Editing a minibinder against a bacterial DUF985 domain-containing protein

The target was a bacterial DUF985 domain-containing protein.

Target sequence: MSDTNRPAAALISALGLFQHPEGGWYRETYRSGGQIPGNVLPECFDGPRSWCTAIYFLLEQGDCSALHRIKSDELWFFHGGAGLTIHLLTADGIHSAIRLGADIAAGEVFQATVPAGTWFGAEMSGAGEYSLVSCTVSPGFAFADFELADLSVLLRQYPDHDALIKRLTRSAA

Starting binder sequence: NFIKGMSKEEKKELAAQLRQKMMAVIYRIQKNKRELKKEDIKEDKRKYLEKIIEPLEEILDKLEEEVEEIEKSL

This is the structural model for those sequences.
């Protein structure tokens, strides 16, 4: 079969993407060689961090990036495909959404910021097969900073958003 | 060891693959620790989870050491 009509498969292969356990496909493409010493970082960091890390991230229709948070700001940059919605659950109990995409007239944006400590996830905004973005994390990503959301904890914290939270939390198998 | 014969590009690819494995292990650790915190957890499930979390943490530590060794050689 020579005609795979799944453009995401070609991108996944060409960019060498790995499946992400929280959803989607990703690959770290950059990690700064220099370190920010832990003693000059905010207290929530448990040690030094690189200056910056960057990934490709690809989301397919029907998948999501499950709700999670990190201790650094994360910038998202749209590259191609269909639009993607980033959902934010803020400390004051508010849900907000950022539509990342190329349709500027419809209010989509090319780049967005997820502030440190904010619960966030993502899904396709509408029809389409995939969305391709880059994400940067500064101070750079470390596994110690990553926290996958717990459904029951988030339902207690954000009682007015149960449908959203259920949609964007994957019960691990 | 196996690393000293690798090109810079091969080392970067191996580090990326190991980091992907680390993400999967961390996901499993966090999922199991959340189950362990449930107040209605049954005793035999609690003992099972306690038994499997430590080996996962050991695997994560070894992966971190391997990634650090590769990155130092770049």
């Amino acid at each position: 079969m020579s005609d795979t009509n799944r453009p995401a498969a070609a991108l996944i292969s060409a960019l060498g993407l790995f499946q992400h356990p929280e959803g989607g496909w990703y690959r770290e493409t950059y990690r700064s060689g220099g370190q920010i010493p832990g003693n000059v970082l905010p207290e929530c960091f448990d040690g030094p961090r690189s200056w910056c890390t960057a990934i490709y991230f690809l989301l397919e229709q029907g998948d999501c990036s499950a709700l999670h948070r990190i201790k650094s700001d994360e910038l998202w940059f749209f590259h191609g495909g269909a639009g993607l919605t980033i959902h934010l659950l803020t400390a004051d109990g508010i849900h907000s959404a950022i539509r990342l995409g190329a349709d500027i007239a419809a209010g989509e944006v090319f780049q967005a910021t997820v502030p440190a400590g904010t619960w966030f996830g993502a899904e396709m905004s509408g029809a389409g097969e995939y969305s391709l973005v880059s994400c940067t994390v500064s101070p750079g990503f470390a596994f110690a900073d990553f926290e996958l959301a717990d459904l029951s904890v988030l339902l207690r914290q954000y009682p007015d958003h149960d449908a959203l939270i259920k949609r964007l939390t994957r019960s691990a198998a | 060891n196996f690393i000293k014969g690798m090109s810079k590009e091969e080392k970067k690819e191996l580090a990326a693959q190991l980091r992907q494995k680390m993400m999967a292990v961390i996901y499993r650790i966090q999922k199991n620790k959340r189950e362990l915190k449930k107040e209605d957890i049954k005793e035999d499930k609690r003992k099972y989870l306690e038994k499997i979390i430590e080996p996962l943490e050991e695997i994560l530590d070894k992966l971190e050491e391997e990634v650090e060794e590769i990155e130092k050689s770049l």

All structures and binding effects described here were computed, and none was measured.

Trial 1. Q20R replaced Gln20 in the binder's first helix, which lay against target Phe18 and hydrogen-bonded to the backbone of target Gln19. With this edit, the binder was predicted to bind about as before. Arginine kept the Phe18 contact but lost the hydrogen bond. Neighboring contacts with target Phe18 and Arg27 also disappeared, perhaps offset by gains at target Leu148 and Thr169. The starting design remained the baseline.

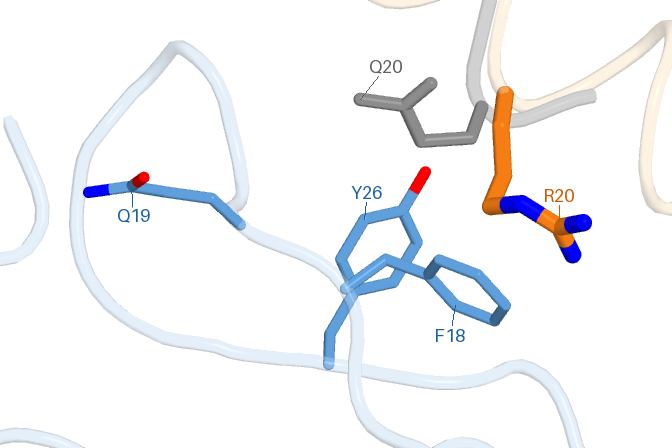
Q20R beside target Phe18, Gln19 and Tyr26, with the old side chain gray, the new one orange and target residues blue. These views use one predicted model apiece and draw its polar contacts as dashes; the text goes by what most predictions agree on, which may be fewer bonds.

Trial 2. M22K changed binder Met22, which rested on target Phe143. What it produced was far weaker predicted binding. The variant could not be placed reliably on the target, so its contacts were unknown. A charged amine was probably a poor substitute for methionine's nonpolar surface against this ring. Met22 stayed.

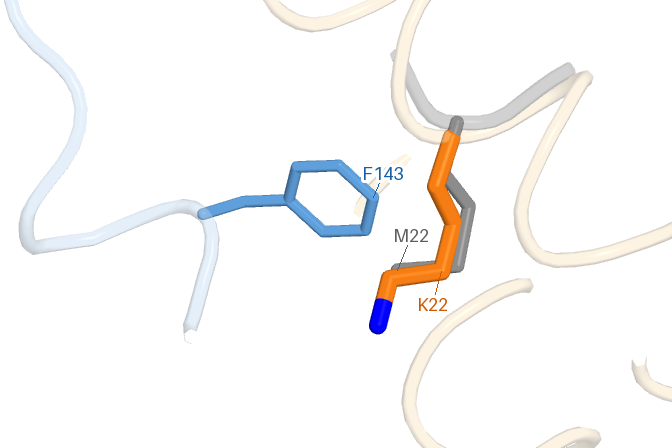
M22K beside target Phe143.

Trial 3. I26L altered binder Ile26, another neighbor of target Phe143. The edit probably left the binder holding the target more tightly, according to the prediction. Leucine touched Phe146 as well as Phe143. It branches farther from the backbone than isoleucine, which may have helped it reach both target rings, and it generally suits helices better. This became the baseline.

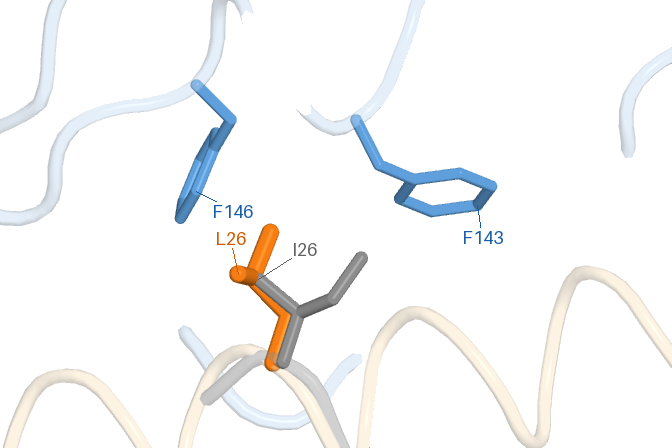
I26L with target Phe143 and Phe146.

Trial 4. R19Q and Q20K were made together. Binder Arg19 formed a salt bridge with target Glu28 and touched Phe143 and the like-charged Arg31, while binder Gln20 contacted target Phe18, Tyr26 and the Gln19 backbone. As a result of the pair, predicted affinity decreased. The binder shifted: its new Gln19 met target Pro21 and hydrogen-bonded to Tyr26, while its Lys20 only grazed Pro21. Contacts formed elsewhere, but the salt bridges to target Glu28 and Arg27 were gone, a plausible cost that could not be assigned to either edit alone. Neither was kept.

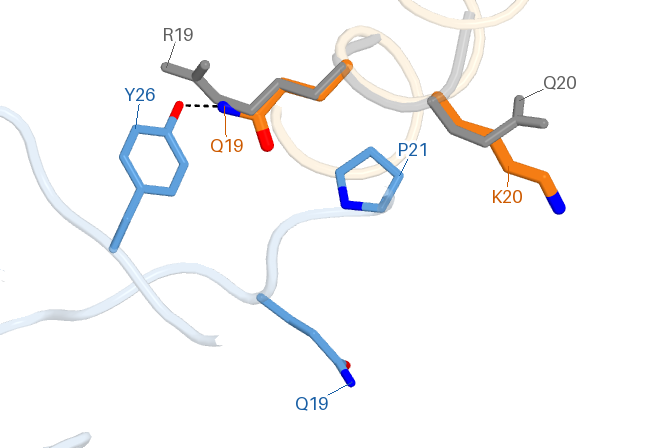
R19Q and Q20K with target Gln19, Pro21 and Tyr26, the old binder overlaid on the new pose.

Trial 5. Q30M replaced binder Gln30, which hydrogen-bonded to the backbone of target Phe146 and Leu148. With methionine there, the binder was expected to bind less avidly. No dependable pose emerged. Methionine lacks glutamine's amide, so it probably could not satisfy the exposed backbone of this target loop. The baseline kept Gln30.

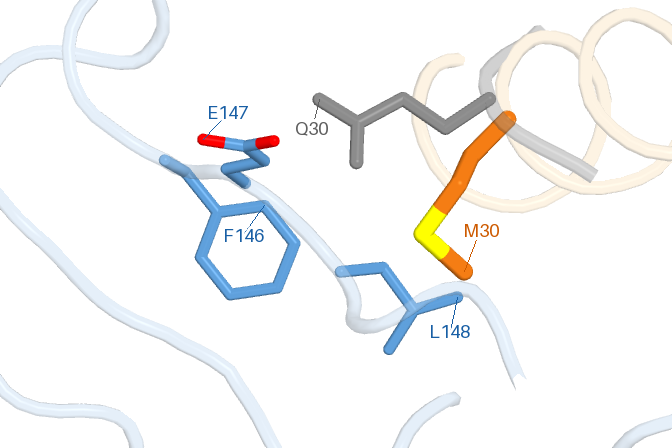
Q30M near target Phe146, Glu147 and Leu148, the variant overlaid on the earlier pose.

Trial 6. R19A and M23Q changed the binder's Arg19, partner of target Glu28, and its Met23, which nestled among target His20, Pro21, Phe141, Phe143 and Phe146. What the pair produced was much weaker computed binding. The complex was too uncertain to read contacts from. Removing a salt bridge and putting a polar amide into a largely nonpolar site could each have hurt, but their effects were not separated. Both edits were discarded.

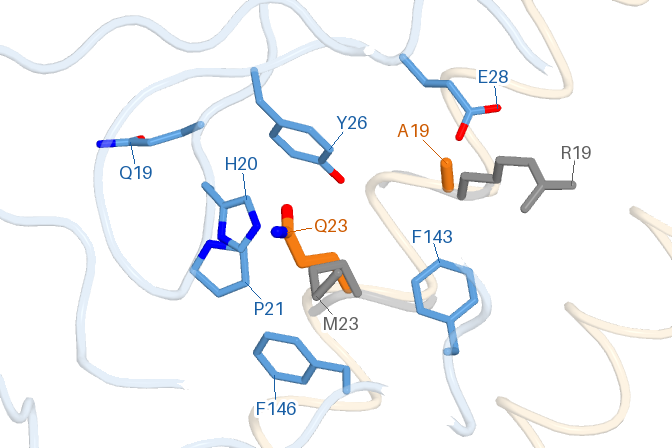
R19A and M23Q with target Gln19, His20, Pro21, Tyr26, Glu28, Phe143 and Phe146, the variant overlaid on the earlier pose.

Trial 7. E13V replaced binder Glu13, which formed a salt bridge with target Arg27. The edit left the binder, in the model, binding less tightly. Valine made no lasting contact with the target, probably because a short, uncharged side chain had little to offer the arginine. The baseline was unchanged.

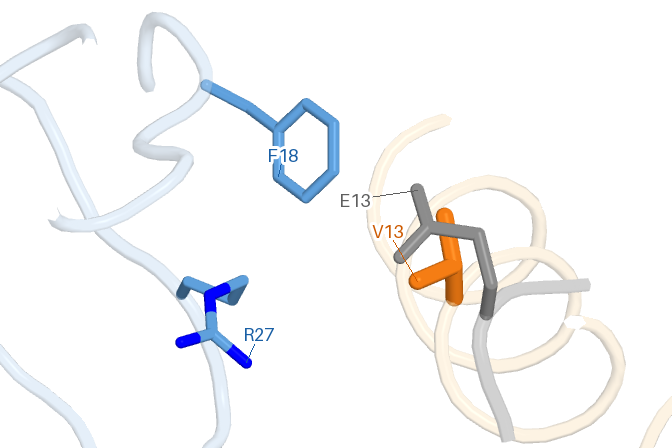
E13V near target Phe18 and Arg27.

Trial 8. E13K put a positive charge in place of the same glutamate opposite target Arg27. As a result, predicted affinity fell. Lysine also found no stable partner. Like charges may have repelled, but the missing salt bridge was explanation enough, given the result with valine. Glu13 stayed.

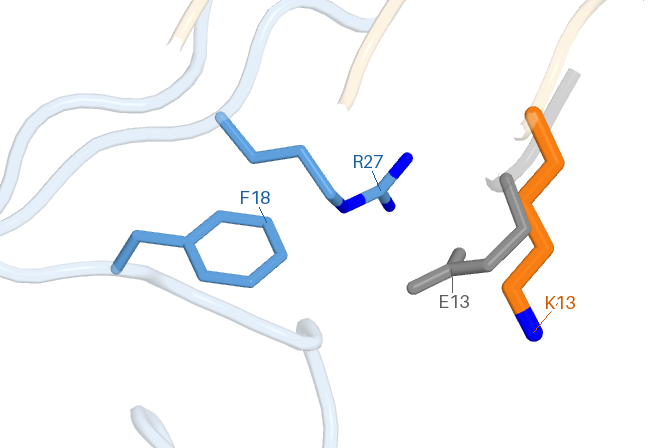
E13K near target Phe18 and Arg27.

Trial 9. L26Y enlarged binder Leu26, which lay against target Phe143 and Phe146. With tyrosine, the binder was predicted to bind about as well as before. The new ring touched both phenylalanines, and the residue hydrogen-bonded to the Phe146 backbone. However, binder Gln30 lost its hydrogen bonds to that loop and binder Met23 lost target Phe141, so gains and losses may have canceled. Leucine was retained.

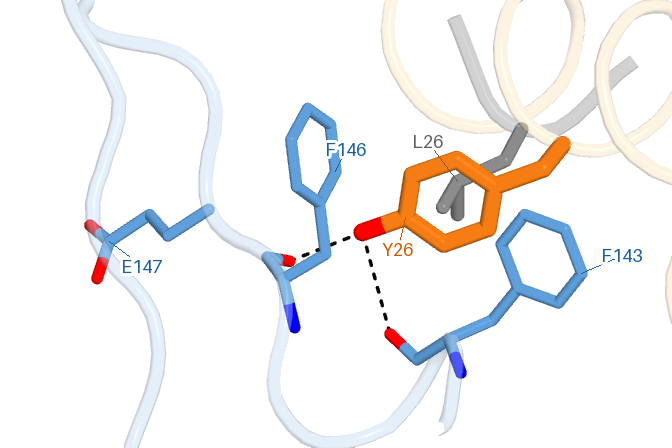
L26Y with target Phe143, Phe146 and Glu147.

Trial 10. Q20H returned to binder Gln20, which touched target Phe18 and Tyr26 and hydrogen-bonded to the target's Gln19 backbone. What this edit produced was tighter modelled binding. Histidine stayed against both aromatic residues and made its hydrogen bond to Tyr26 instead. Its flat, polar ring apparently suited a site that offered both packing and a hydrogen-bond partner. The variant became the baseline.

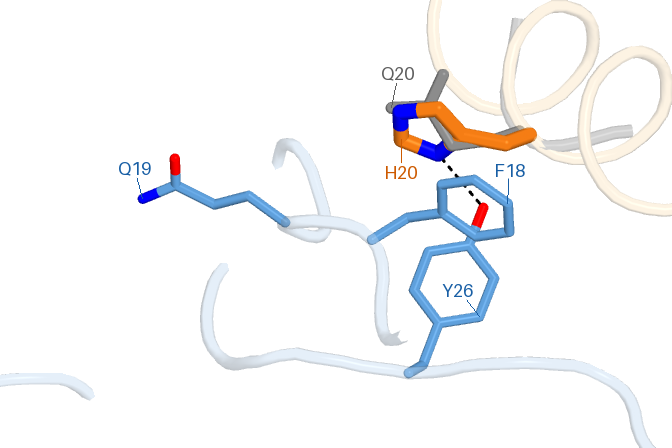
Q20H with target Phe18, Gln19 and Tyr26.

Trial 11. L60F and E66M changed residues in the binder's second helix, neither of which touched the target consistently. Together they probably tightened binding, as computed. Phe60 reached target Phe143, whereas Met66 remained out of contact. Binder Met23 picked up contact with target Phe146 as binder Gln30 stopped packing against it, and binder Glu71 no longer sat near the like-charged target Glu28. Extra aromatic packing was a plausible cause, although neither edit was tested alone. Both were carried forward.

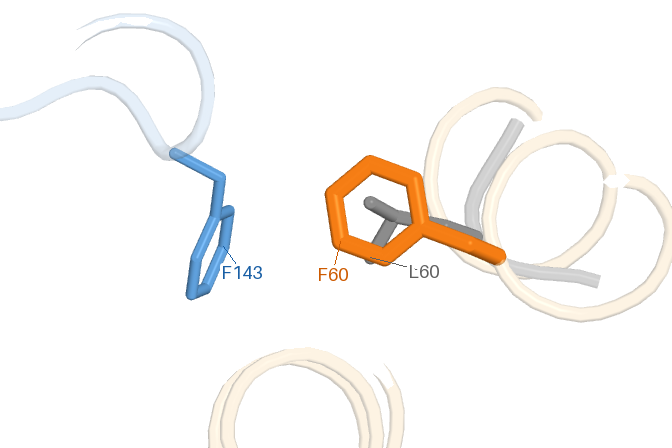
L60F beside target Phe143.

Trial 12. E13S put a small polar residue in place of binder Glu13, still paired with target Arg27. As a result of the edit, expected affinity decreased. Serine made no persistent contact, suggesting that polarity could not replace glutamate's reach and negative charge. The baseline stood.

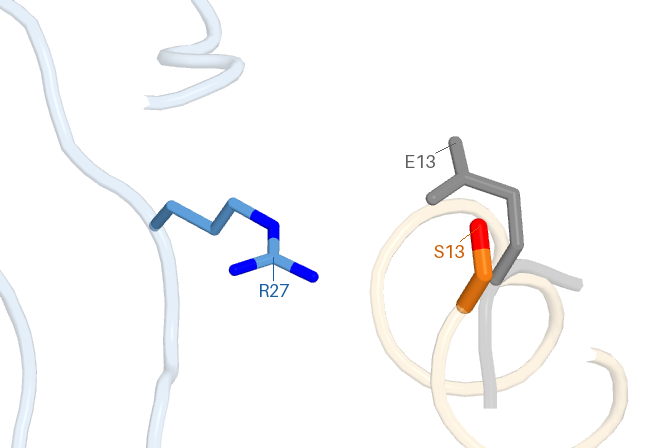
E13S near target Arg27.

Trial 13. H20F replaced binder His20, which packed against target Phe18 and Tyr26 and hydrogen-bonded to the latter. With phenylalanine, the binder was predicted to bind less avidly. The new ring kept Phe18 but lost Tyr26 altogether, although binder Gln30 regained its packing against target Phe146. Histidine's advantage therefore seemed to involve its polar nitrogens as well as its ring, and it was retained.

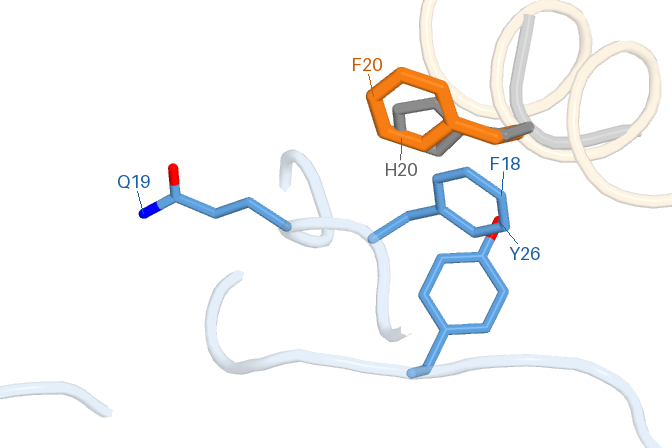
H20F with target Phe18, Gln19 and Tyr26.

Trial 14. E13P and E71V replaced binder Glu13 and Glu71, which formed salt bridges with target Arg27 and Arg31, respectively. What they produced was weaker predicted binding. Neither new residue held a target contact. Binder Ala16 also lost target Phe18, and binder Arg34 lost a hydrogen bond to the target's Ala149 backbone. Losing Glu13 fitted the earlier results, and proline may have disturbed the helix, but each edit's share was unknown. Both were dropped.

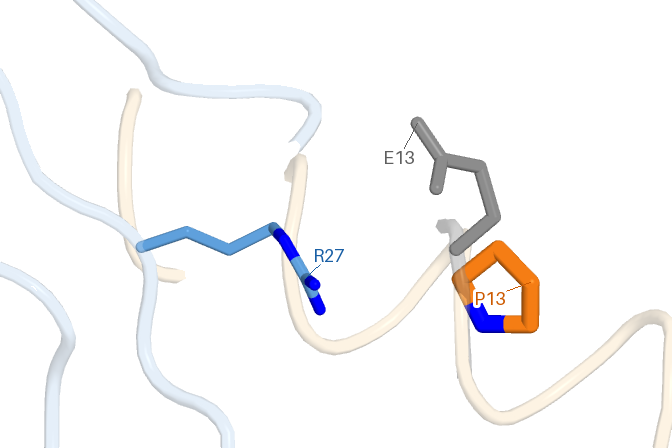
E13P near target Arg27.

Trial 15. A16I and E68N changed binder Ala16, which touched target Phe18, and binder Glu68, which had no regular target contact. The pair left the binder, by prediction, binding more tightly. Ile16 spanned target Phe18 and Arg27, while Asn68 stayed out of contact. Binder Gln30 again packed against target Phe146, though the Ala149 hydrogen bond and the salt bridge from binder Glu71 disappeared. Isoleucine may have filled space that alanine left empty, but its effect was not isolated. Both edits entered the baseline.

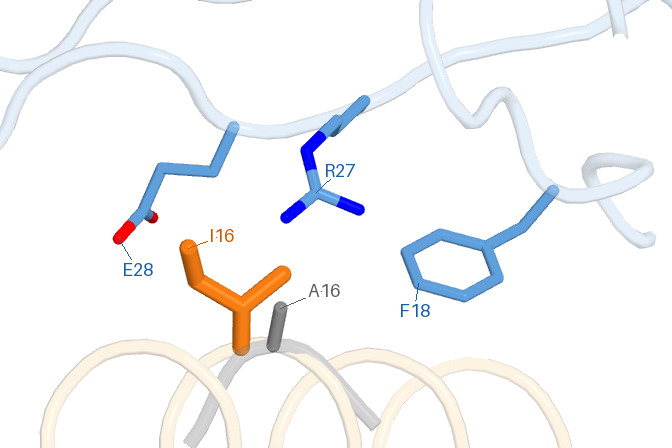
A16I with target Phe18, Arg27 and Glu28.

Trial 16. R34I replaced binder Arg34, which formed salt bridges with target Glu147 and Asp150 and hydrogen-bonded to the Leu148 backbone. As a result, computed affinity increased. Isoleucine gave up those polar interactions and packed against target Leu148 and Asp150, while binder Met23 lost target Phe141. Salt bridges at an interface edge compete with water, so covering Leu148 may have been worth more, although the contacts alone did not establish this. The edit was kept.

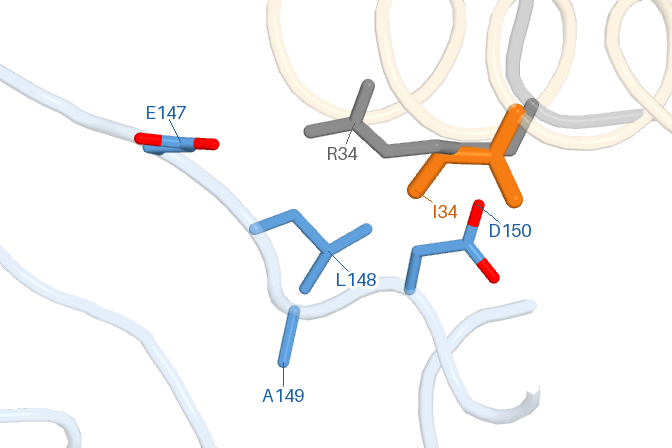
R34I with target Glu147, Leu148, Ala149 and Asp150.

The best design carried A16I, Q20H, I26L, R34I, L60F, E66M and E68N. It had a confidently modelled interface and was predicted to bind far better than the starting binder.

Final binder sequence: NFIKGMSKEEKKELAIQLRHKMMAVLYRIQKNKIELKKEDIKEDKRKYLEKIIEPLEEIFDKLEEMVNEIEKSL

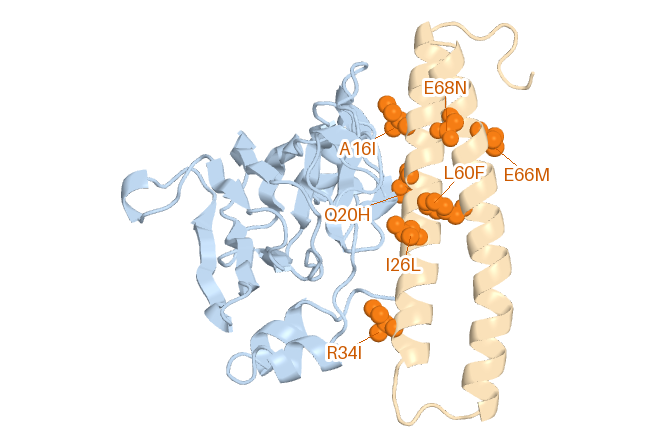
The final complex, with the target pale blue, the binder pale orange and side chains that differ from the start as orange spheres.

The predictions favored an interface carried mainly by the binder's first helix, with nonpolar side chains around target Phe143 and Phe146. Binder Met22, Met23 and Leu26 supplied these, joined by Phe60 from the second helix, and tyrosine was tolerated at position 26. Binder Tyr27 and Ile34 covered target Leu148. Around target Phe18, the favored design had isoleucine at binder position 16 and histidine at 20, where it could also hydrogen-bond to target Tyr26.

The polar partners favored on the binder were Glu13 for target Arg27, Gln30 for the backbone of target Phe146 and Leu148, and probably Arg19 for target Glu28. The evidence for binder positions 16, 19, 23 and 60 came only from paired edits. The predictions argued against lysine at binder position 22, phenylalanine at 20, methionine at 30 and loss of the negative charge at 13. Salt bridges were not equally valuable: every variant that replaced Glu13 fared worse, whereas position 34 did better with a nonpolar side chain.